# Nanobody variants against a bacterial acyltransferase

The target is a bacterial acyltransferase: MLCLPTTETPIPHLSIGQGTVIGRFAHIVSTVNVVIGEKVLIADRVYISDNLHSFDDIEKSVIDQPVVSAGKVNIGDNVWIGEGVSIVGASIGRNSVVGANSVVIHDIPKYSVAVGSPAKVIKQYNFETKRWEKIDARR

Starting nanobody, numbered sequentially along the chain: EVQLVESGGGLVQPGRSLTLSCAASGFTVSHYLMGWYRQAPGKQRELVAAILDDWAEYADSVKGRFTISRDNAKNSIYLQMNSLRPEDTALYYCAATLFDERSGLYWGQGTQVTVSS

Predicted complex (target, then binder):
Amino acid sequence: MLCLPTTETPIPHLSIGQGTVIGRFAHIVSTVNVVIGEKVLIADRVYISDNLHSFDDIEKSVIDQPVVSAGKVNIGDNVWIGEGVSIVGASIGRNSVVGANSVVIHDIPKYSVAVGSPAKVIKQYNFETKRWEKIDARR
Amino acid sequence: EVQLVESGGGLVQPGRSLTLSCAASGFTVSHYLMGWYRQAPGKQRELVAAILDDWAEYADSVKGRFTISRDNAKNSIYLQMNSLRPEDTALYYCAATLFDERSGLYWGQGTQVTVSS
Repeated sequence: MLCLPTTETPIPHLSIGQGTVIGRFAHIVSTVNVVIGEKVLIADRVYISDNLHSFDDIEKSVIDQPVVSAGKVNIGDNVWIGEGVSIVGASIGRNSVVGANSVVIHDIPKYSVAVGSPAKVIKQYNFETKRWEKIDARR
Repeated sequence: EVQLVESGGGLVQPGRSLTLSCAASGFTVSHYLMGWYRQAPGKQRELVAAILDDWAEYADSVKGRFTISRDNAKNSIYLQMNSLRPEDTALYYCAATLFDERSGLYWGQGTQVTVSS
């Protein structure tokens, strides 16, 4: 786990709730604030970061520009994160699932299943029917 | 009371098959995320397979060899393990993630699978 200060935030924060299981080869990078909740299941080779290199100057390579925050990262309680997932500057609501090898760059709502690169919600739990229901992909 | 009871483990030769069962009580398996984890001696507990509704996912190390399934009438999930290898030797745990008033992560006691000559 890595906490890297940026020019925007001199004191980064990383917290991990009780009962969370983290797989092998995880890379968690906090430059501002990464919060991982309780009882989260994180599989192998997961990457979580709240940072992204700047590319505002097109005459310089990306690596020659300062690291900037891509957004806050908050992983809710009871989330399951599949093998090989990358989460960059996006939060995941509680009781949600991210399928293997997905790339999460937009927030995932609670009680949802998201897959793909970029990750898209494919199912949500309906509390009235008490079922996981497919999401219309045309949205 | 939420309860998960694994069974079906044993000693088998490499290349053979086993089927693990996990009987659940206190909740309906089809409503929640369920899965199989395993832990070999001296190693971290690792994901093997997970199932939610008609969606299933596997660790890379077991893809093509293992299949997770659910039987709603028996309120159970299964792990069919084919082409077993010595590195599959582990204590296998059933897991469930519930929400509502019983919210939390639940584990069974585990069933031992040993693959050796």

All structures and binding outcomes here are computer predictions, not measurements.

## 1. T97L and G104Y

In the binder's CDR3, T97 rests against target N78, while G104 grazes target K39 and N78. What do T97L and G104Y do together?

Result: Predicted binding is far weaker than for the starting design, and the variant cannot be placed reliably. The larger side chains may crowd target N78, but their effects cannot be separated.

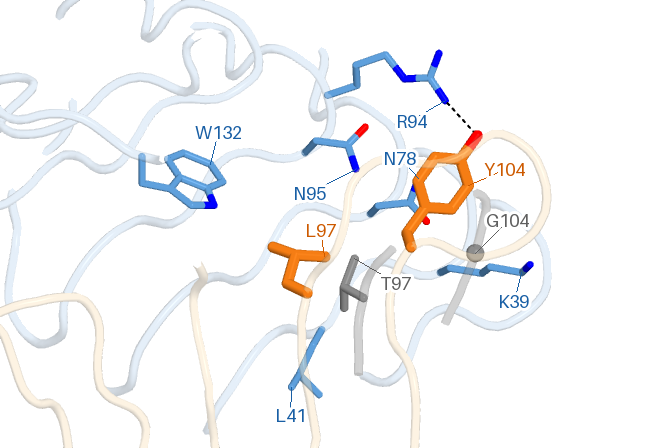
T97L and G104Y near target K39, N78 and N95, with old side chains gray, new ones orange and target residues blue. Dashes in these pictures mark polar contacts in a single prediction; the text follows the consensus of the predictions, so the two can differ.

## 2. G104Q

Binder G104 has no side chain and lies just within reach of target K39 and N78. How does G104Q fare alone?

Result: It ranks far worse than the start, with an uncertain binding position. Glycine may be needed for its small size or its backbone flexibility.

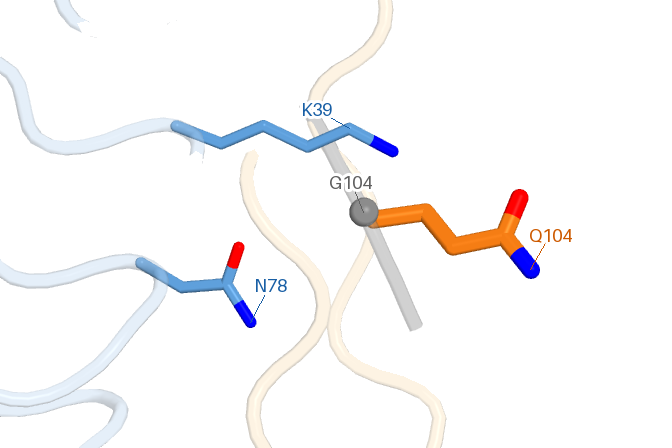
G104Q laid onto the earlier pose, beside target K39 and N78.

## 3. L52F and F99Y

Binder L52 in CDR2 touches target W132, and binder F99 in CDR3 meets target N95, Y111, Y125 and F127. What follows from L52F with F99Y?

Result: The pair is expected to reduce affinity sharply, and no dependable complex emerges. Both substitutions add bulk, and either could be responsible.

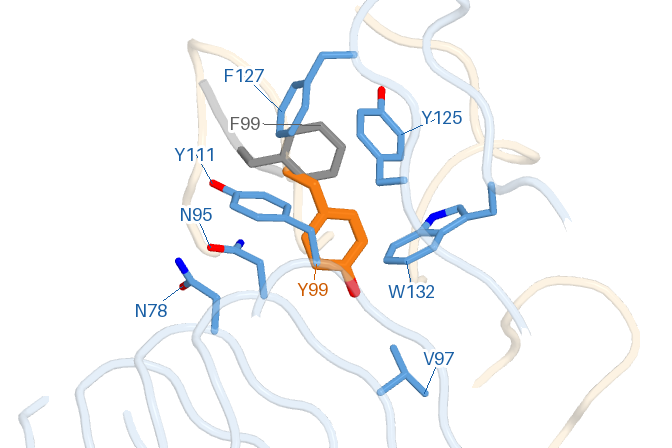
F99Y among target N95, Y111, Y125 and F127.

## 4. E57W

In CDR2, binder E57 lies against target A100 and hydrogen-bonds to its backbone. What is the effect of E57W?

Result: The variant ranks worse than the start, and its placement is unclear. Tryptophan cannot accept a hydrogen bond as glutamate does, which may explain the loss.

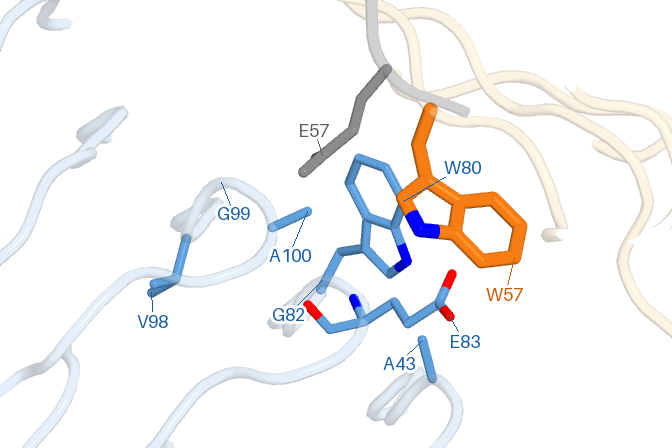
E57W near target W80, G99 and A100.

## 5. Y32N and Y58K

Binder Y32 in CDR1 has no lasting contact with the target, and binder Y58 in CDR2 only brushes target E83. How do Y32N and Y58K compare with the start?

Result: Predicted binding is stronger, and both are carried forward in the best design so far. Neither residue gains a contact. Elsewhere, binder H31 meets target R131 and binder E101 forms a salt bridge with target K130, while CDR3 loses contacts with target N78 and F127. The benefit may be indirect and cannot be assigned to either substitution.

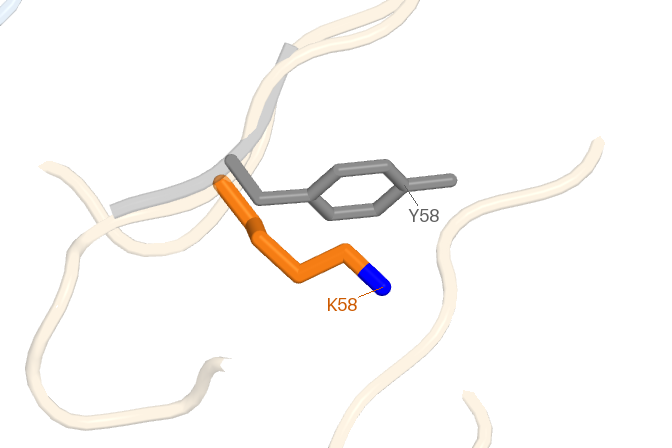
Y58K, with no target residue close enough to draw.

## 6. L33T and D54E

Binder L33 in CDR1 leans on target W80, and binder D54 in CDR2 forms salt bridges with target K123 and K134. What happens with L33T and D54E?

Result: This variant ranks far below the best design so far. The binder shifts, its T33 still touching target W80 and its E54 keeping only the bridge to target K123. A less hydrophobic partner for the tryptophan, or the lost bridge, could contribute.

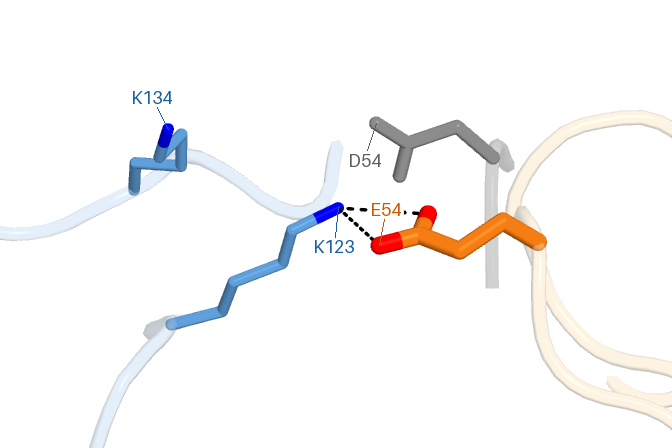
D54E beside target K123 and K134.

## 7. F99S

The ring of binder F99 now sits against target N95, Y111, Y125 and W132. What does F99S do?

Result: The substitution is expected to enhance affinity and joins the best design so far. Serine keeps contact with target Y111 and Y125 and hydrogen-bonds to target N95. The binder's L98 backbone also bonds to that asparagine, and its S103 to target N78 and N95, although its H31 loses a backbone bond to target W132. A small polar residue probably lets CDR3 settle against the two asparagines.

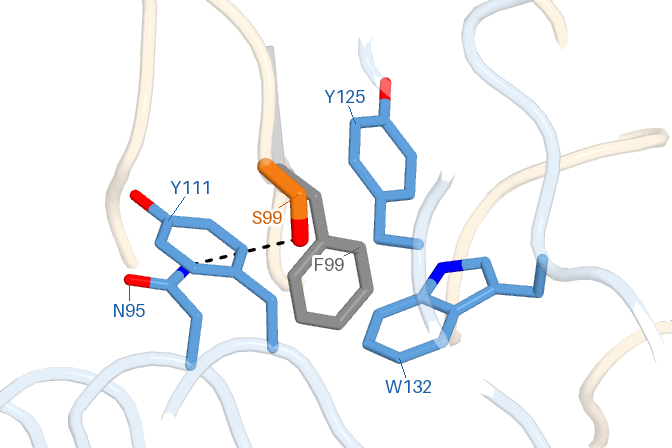
F99S among target N95, Y111, Y125 and W132.

## 8. T97F and S99W

Binder T97 now skims target N78, W80 and N95, while binder S99 bonds to target N95 and touches Y111 and Y125. How do T97F and S99W fare?

Result: Predicted binding is much weaker, with no trustworthy pose. Either ring might disrupt the hydrogen bonds around target N95.

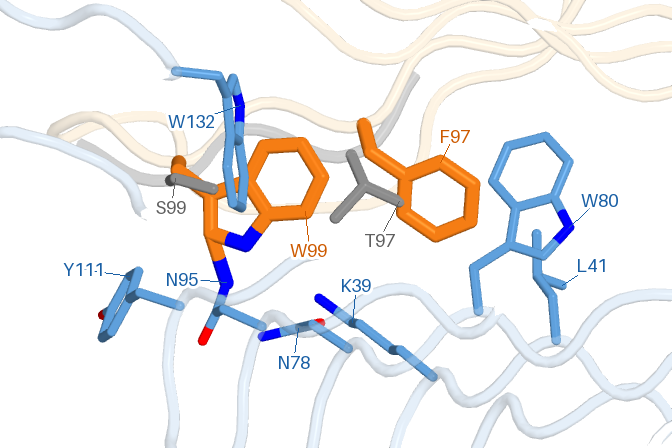
T97F and S99W near target N78, W80, N95 and Y111.

## 9. L52F and D53K

In the binder's CDR2, L52 contacts target W132 and D53 forms a salt bridge with target K123. What comes of L52F with D53K?

Result: The pair ranks far worse, and the binding geometry is unresolved. Lysine would plausibly repel target K123, but L52F also appears in variant 3 and may share the blame.

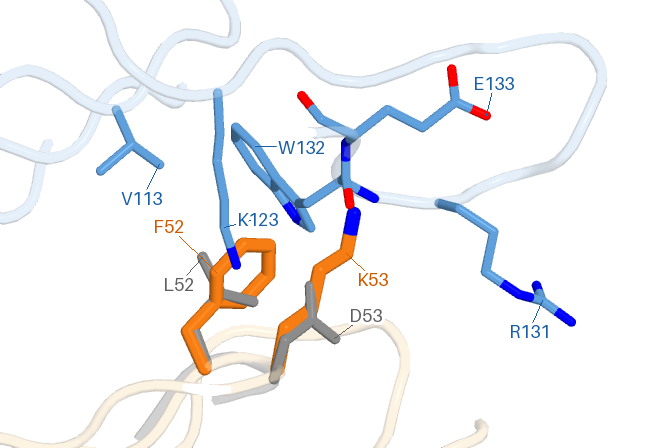
L52F and D53K laid onto the earlier pose, near target K123 and W132.

## 10. D100G

Binder D100 in CDR3 makes only glancing contact with target Y125. Does D100G change the prediction?

Result: Predicted binding is weaker. Glycine grazes target Y111, Y125 and F127, and the binder loses its S99 bond to target N95, its E101 bridge to target K130 and its D60 packing against target E83. Aspartate may help hold the loop in shape for its neighbors.

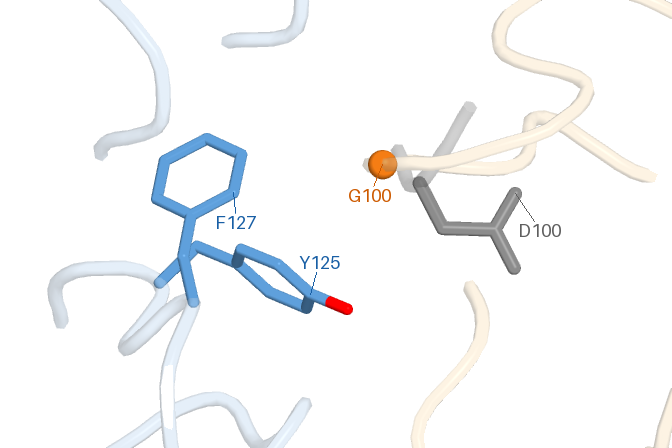
D100G beside target Y125 and F127.

## 11. G104I

In the best design so far, binder G104 lightly touches target N78. What is the effect of G104I?

Result: Expected affinity falls steeply. Isoleucine only brushes target K39. Binder L98 and S99 lose their bonds to target N95, and binder S99 and H31 bond to target W132 instead. As with glutamine, a side chain here seems to disturb the fit of CDR3.

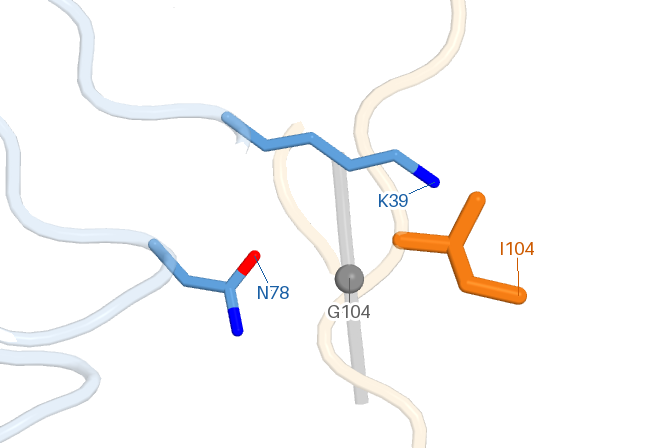
G104I beside target K39 and N78.

## 12. D53Y and E57H

Binder D53 pairs with target K123, while binder E57 lies on target G99 and A100 and bonds to the latter's backbone. How do D53Y and E57H rank?

Result: They rank far worse, and the complex cannot be modelled with confidence. Removing both carboxylates probably costs the salt bridge and the backbone bond, though the share of each is unknown.

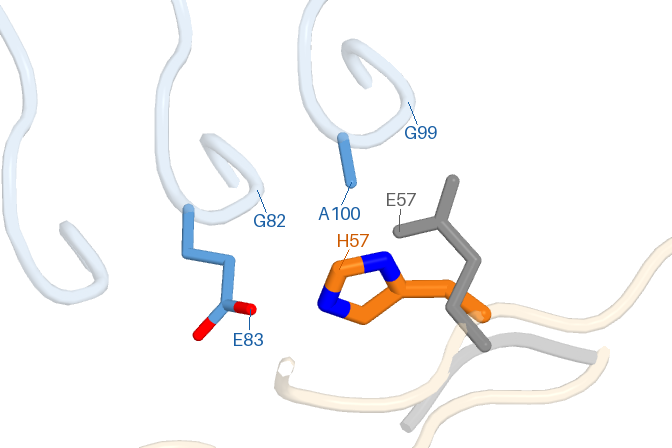
E57H near target E83, G99 and A100.

## 13. A59E

Binder A59 in CDR2 sits at the edge of contact with target E83. What does A59E do?

Result: Predicted binding is far weaker. The new glutamate puts a negative charge near target E83, so repulsion is a likely cause. Binder S99 also loses its bond to target N95.

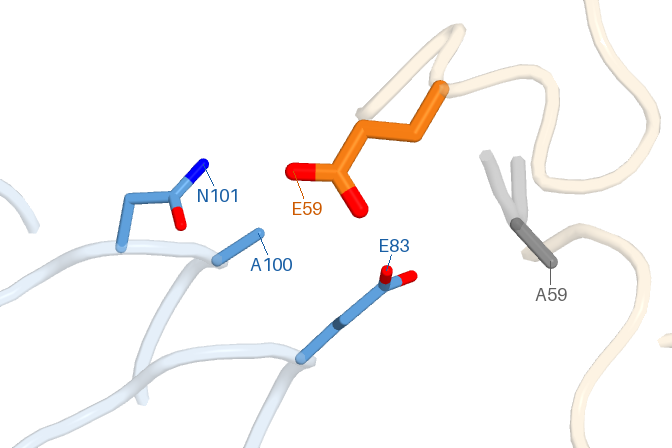
A59E near target E83, A100 and N101, with the old binder laid onto the new pose.

## 14. A56I

Binder A56 in CDR2 has no consistent partner on the target. How does A56I compare?

Result: It ranks better and is carried forward in the best design so far. Isoleucine makes no stable contact either, but binder Y37 trades packing for a hydrogen bond with target W80, and binder E57 now touches that ring. The branched side chain may steady CDR2, although the contacts do not establish this.

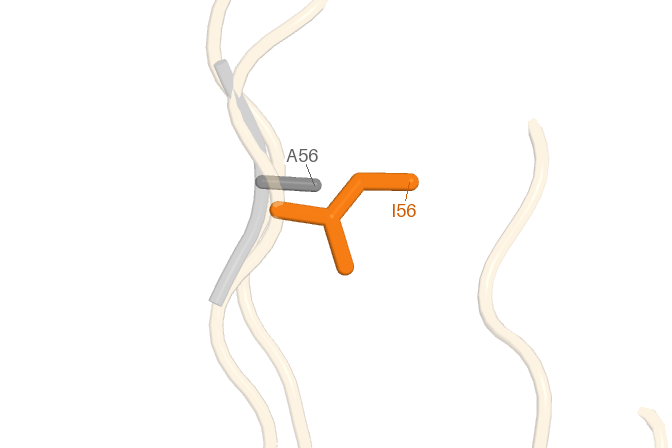
A56I, with no target residue near enough to show.

## 15. S99L and S103N

In the binder's CDR3, S99 hydrogen-bonds to target N95, and S103 to target N78 and N95. What happens with S99L and S103N?

Result: Together they are expected to reduce affinity greatly. Leucine rests against target N95, Y125 and W132, while asparagine makes only faint contacts. The serine hydrogen bonds disappear, along with the binder's L98 backbone bond and E101 salt bridge, suggesting that this network depends on at least one serine.

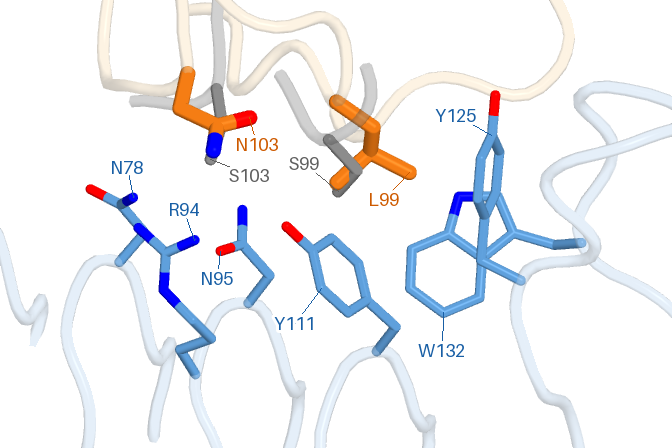
S99L and S103N among target N78, N95, Y125 and W132.

## 16. W55M and E57T

In CDR2, binder W55 covers target W80, V97 and G99, while binder E57 touches target W80, G99 and A100, bonding to the A100 backbone. How do W55M and E57T fare?

Result: The variant ranks far worse. Methionine reaches only target V113, threonine keeps only target W80, and binder L47 leaves that ring. The smaller pair probably covers this patch too poorly.

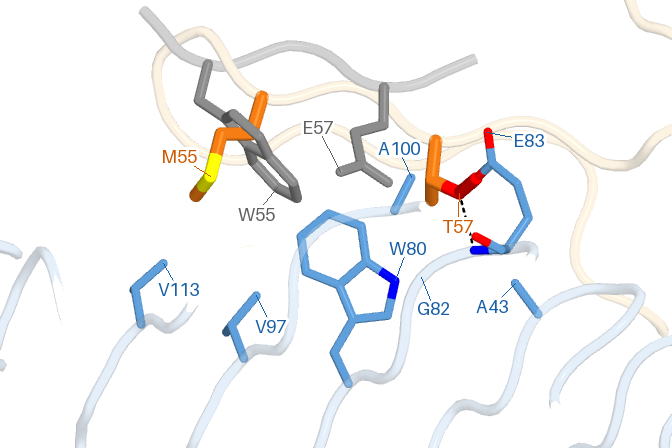
W55M and E57T near target W80, V97, A100 and V113.

## 17. H31R and L98F

Binder H31 in CDR1 touches and hydrogen-bonds to target R131, and the backbone of binder L98 in CDR3 bonds to target N95. What follows from H31R with L98F?

Result: Predicted binding is much weaker, and no reliable arrangement is found. Arginine might repel target R131, or phenylalanine might distort CDR3.

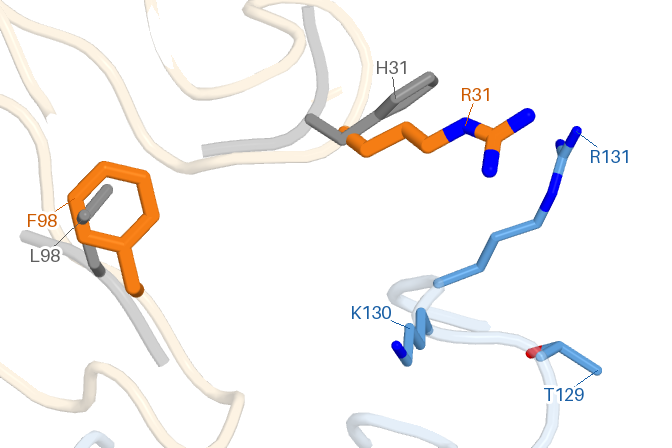
H31R and L98F with target T129, K130 and R131.

## 18. L105W

Binder L105 in CDR3 nestles against target K39 and L41. What is the effect of L105W?

Result: It ranks far below the best design so far, leaving the pose in doubt. Tryptophan is probably too bulky for the space that leucine fills.

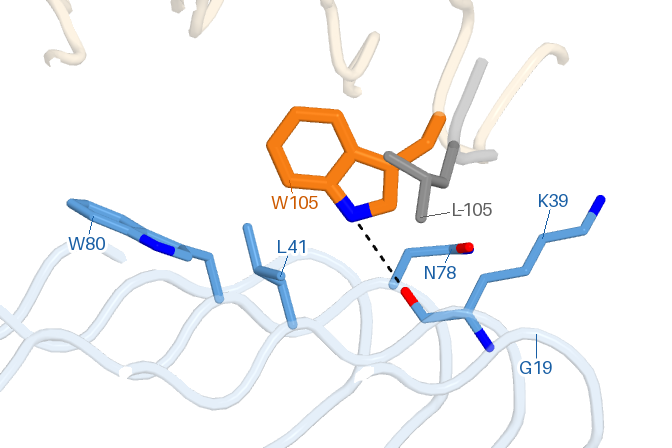
L105W near target K39, L41 and W80.

## The best design overall

Variant 14 is the best overall. It carries Y32N, A56I, Y58K and F99S, ranks far better than the start and has a confidently predicted interface.

Final sequence: EVQLVESGGGLVQPGRSLTLSCAASGFTVSHNLMGWYRQAPGKQRELVAAILDDWIEKADSVKGRFTISRDNAKNSIYLQMNSLRPEDTALYYCAATLSDERSGLYWGQGTQVTVSS

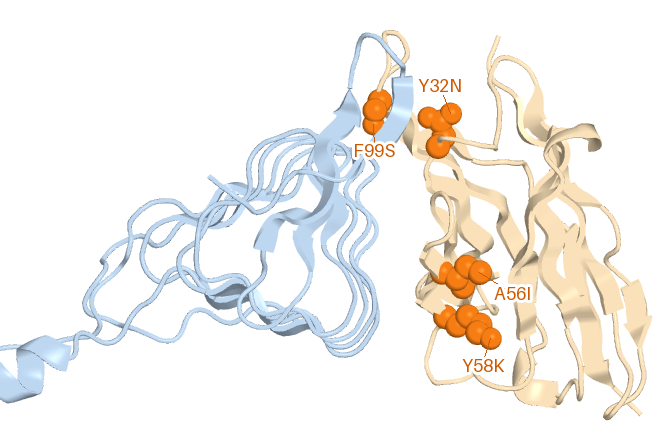
The final complex, with the target pale blue, the binder pale orange and side chains that differ from the start as orange spheres.

## What this target wants from a binder

The predictions favor hydrophobic and aromatic side chains around target W80 and L41, supplied by binder L33, Y37, L47, A50, W55, L105 and W107, along with binder L52 against target W132.

Acidic binder residues meet the target's positive charges: E46 pairs with target R24, D53 with target K123, D60 with target R45 and E101 with target K130. Binder E57 bonds to the backbone of target A100. Many of these roles rest on the modelled structure, without a single substitution to test them.

In CDR3, the predictions favor small polar residues at 99 and 103 to bond with target N95 and N78, supported by aspartate at 100 and glycine at 104. Positions without direct contact also matter, as isoleucine at 56 shows.

They disfavor larger side chains at binder position 104, tryptophan at 57 or 105, glycine at 100 and a negative charge at 59 beside target E83. Added bulk at 52 or 97 and loss of the acid at 53 also look unfavorable, though that evidence comes only from paired substitutions.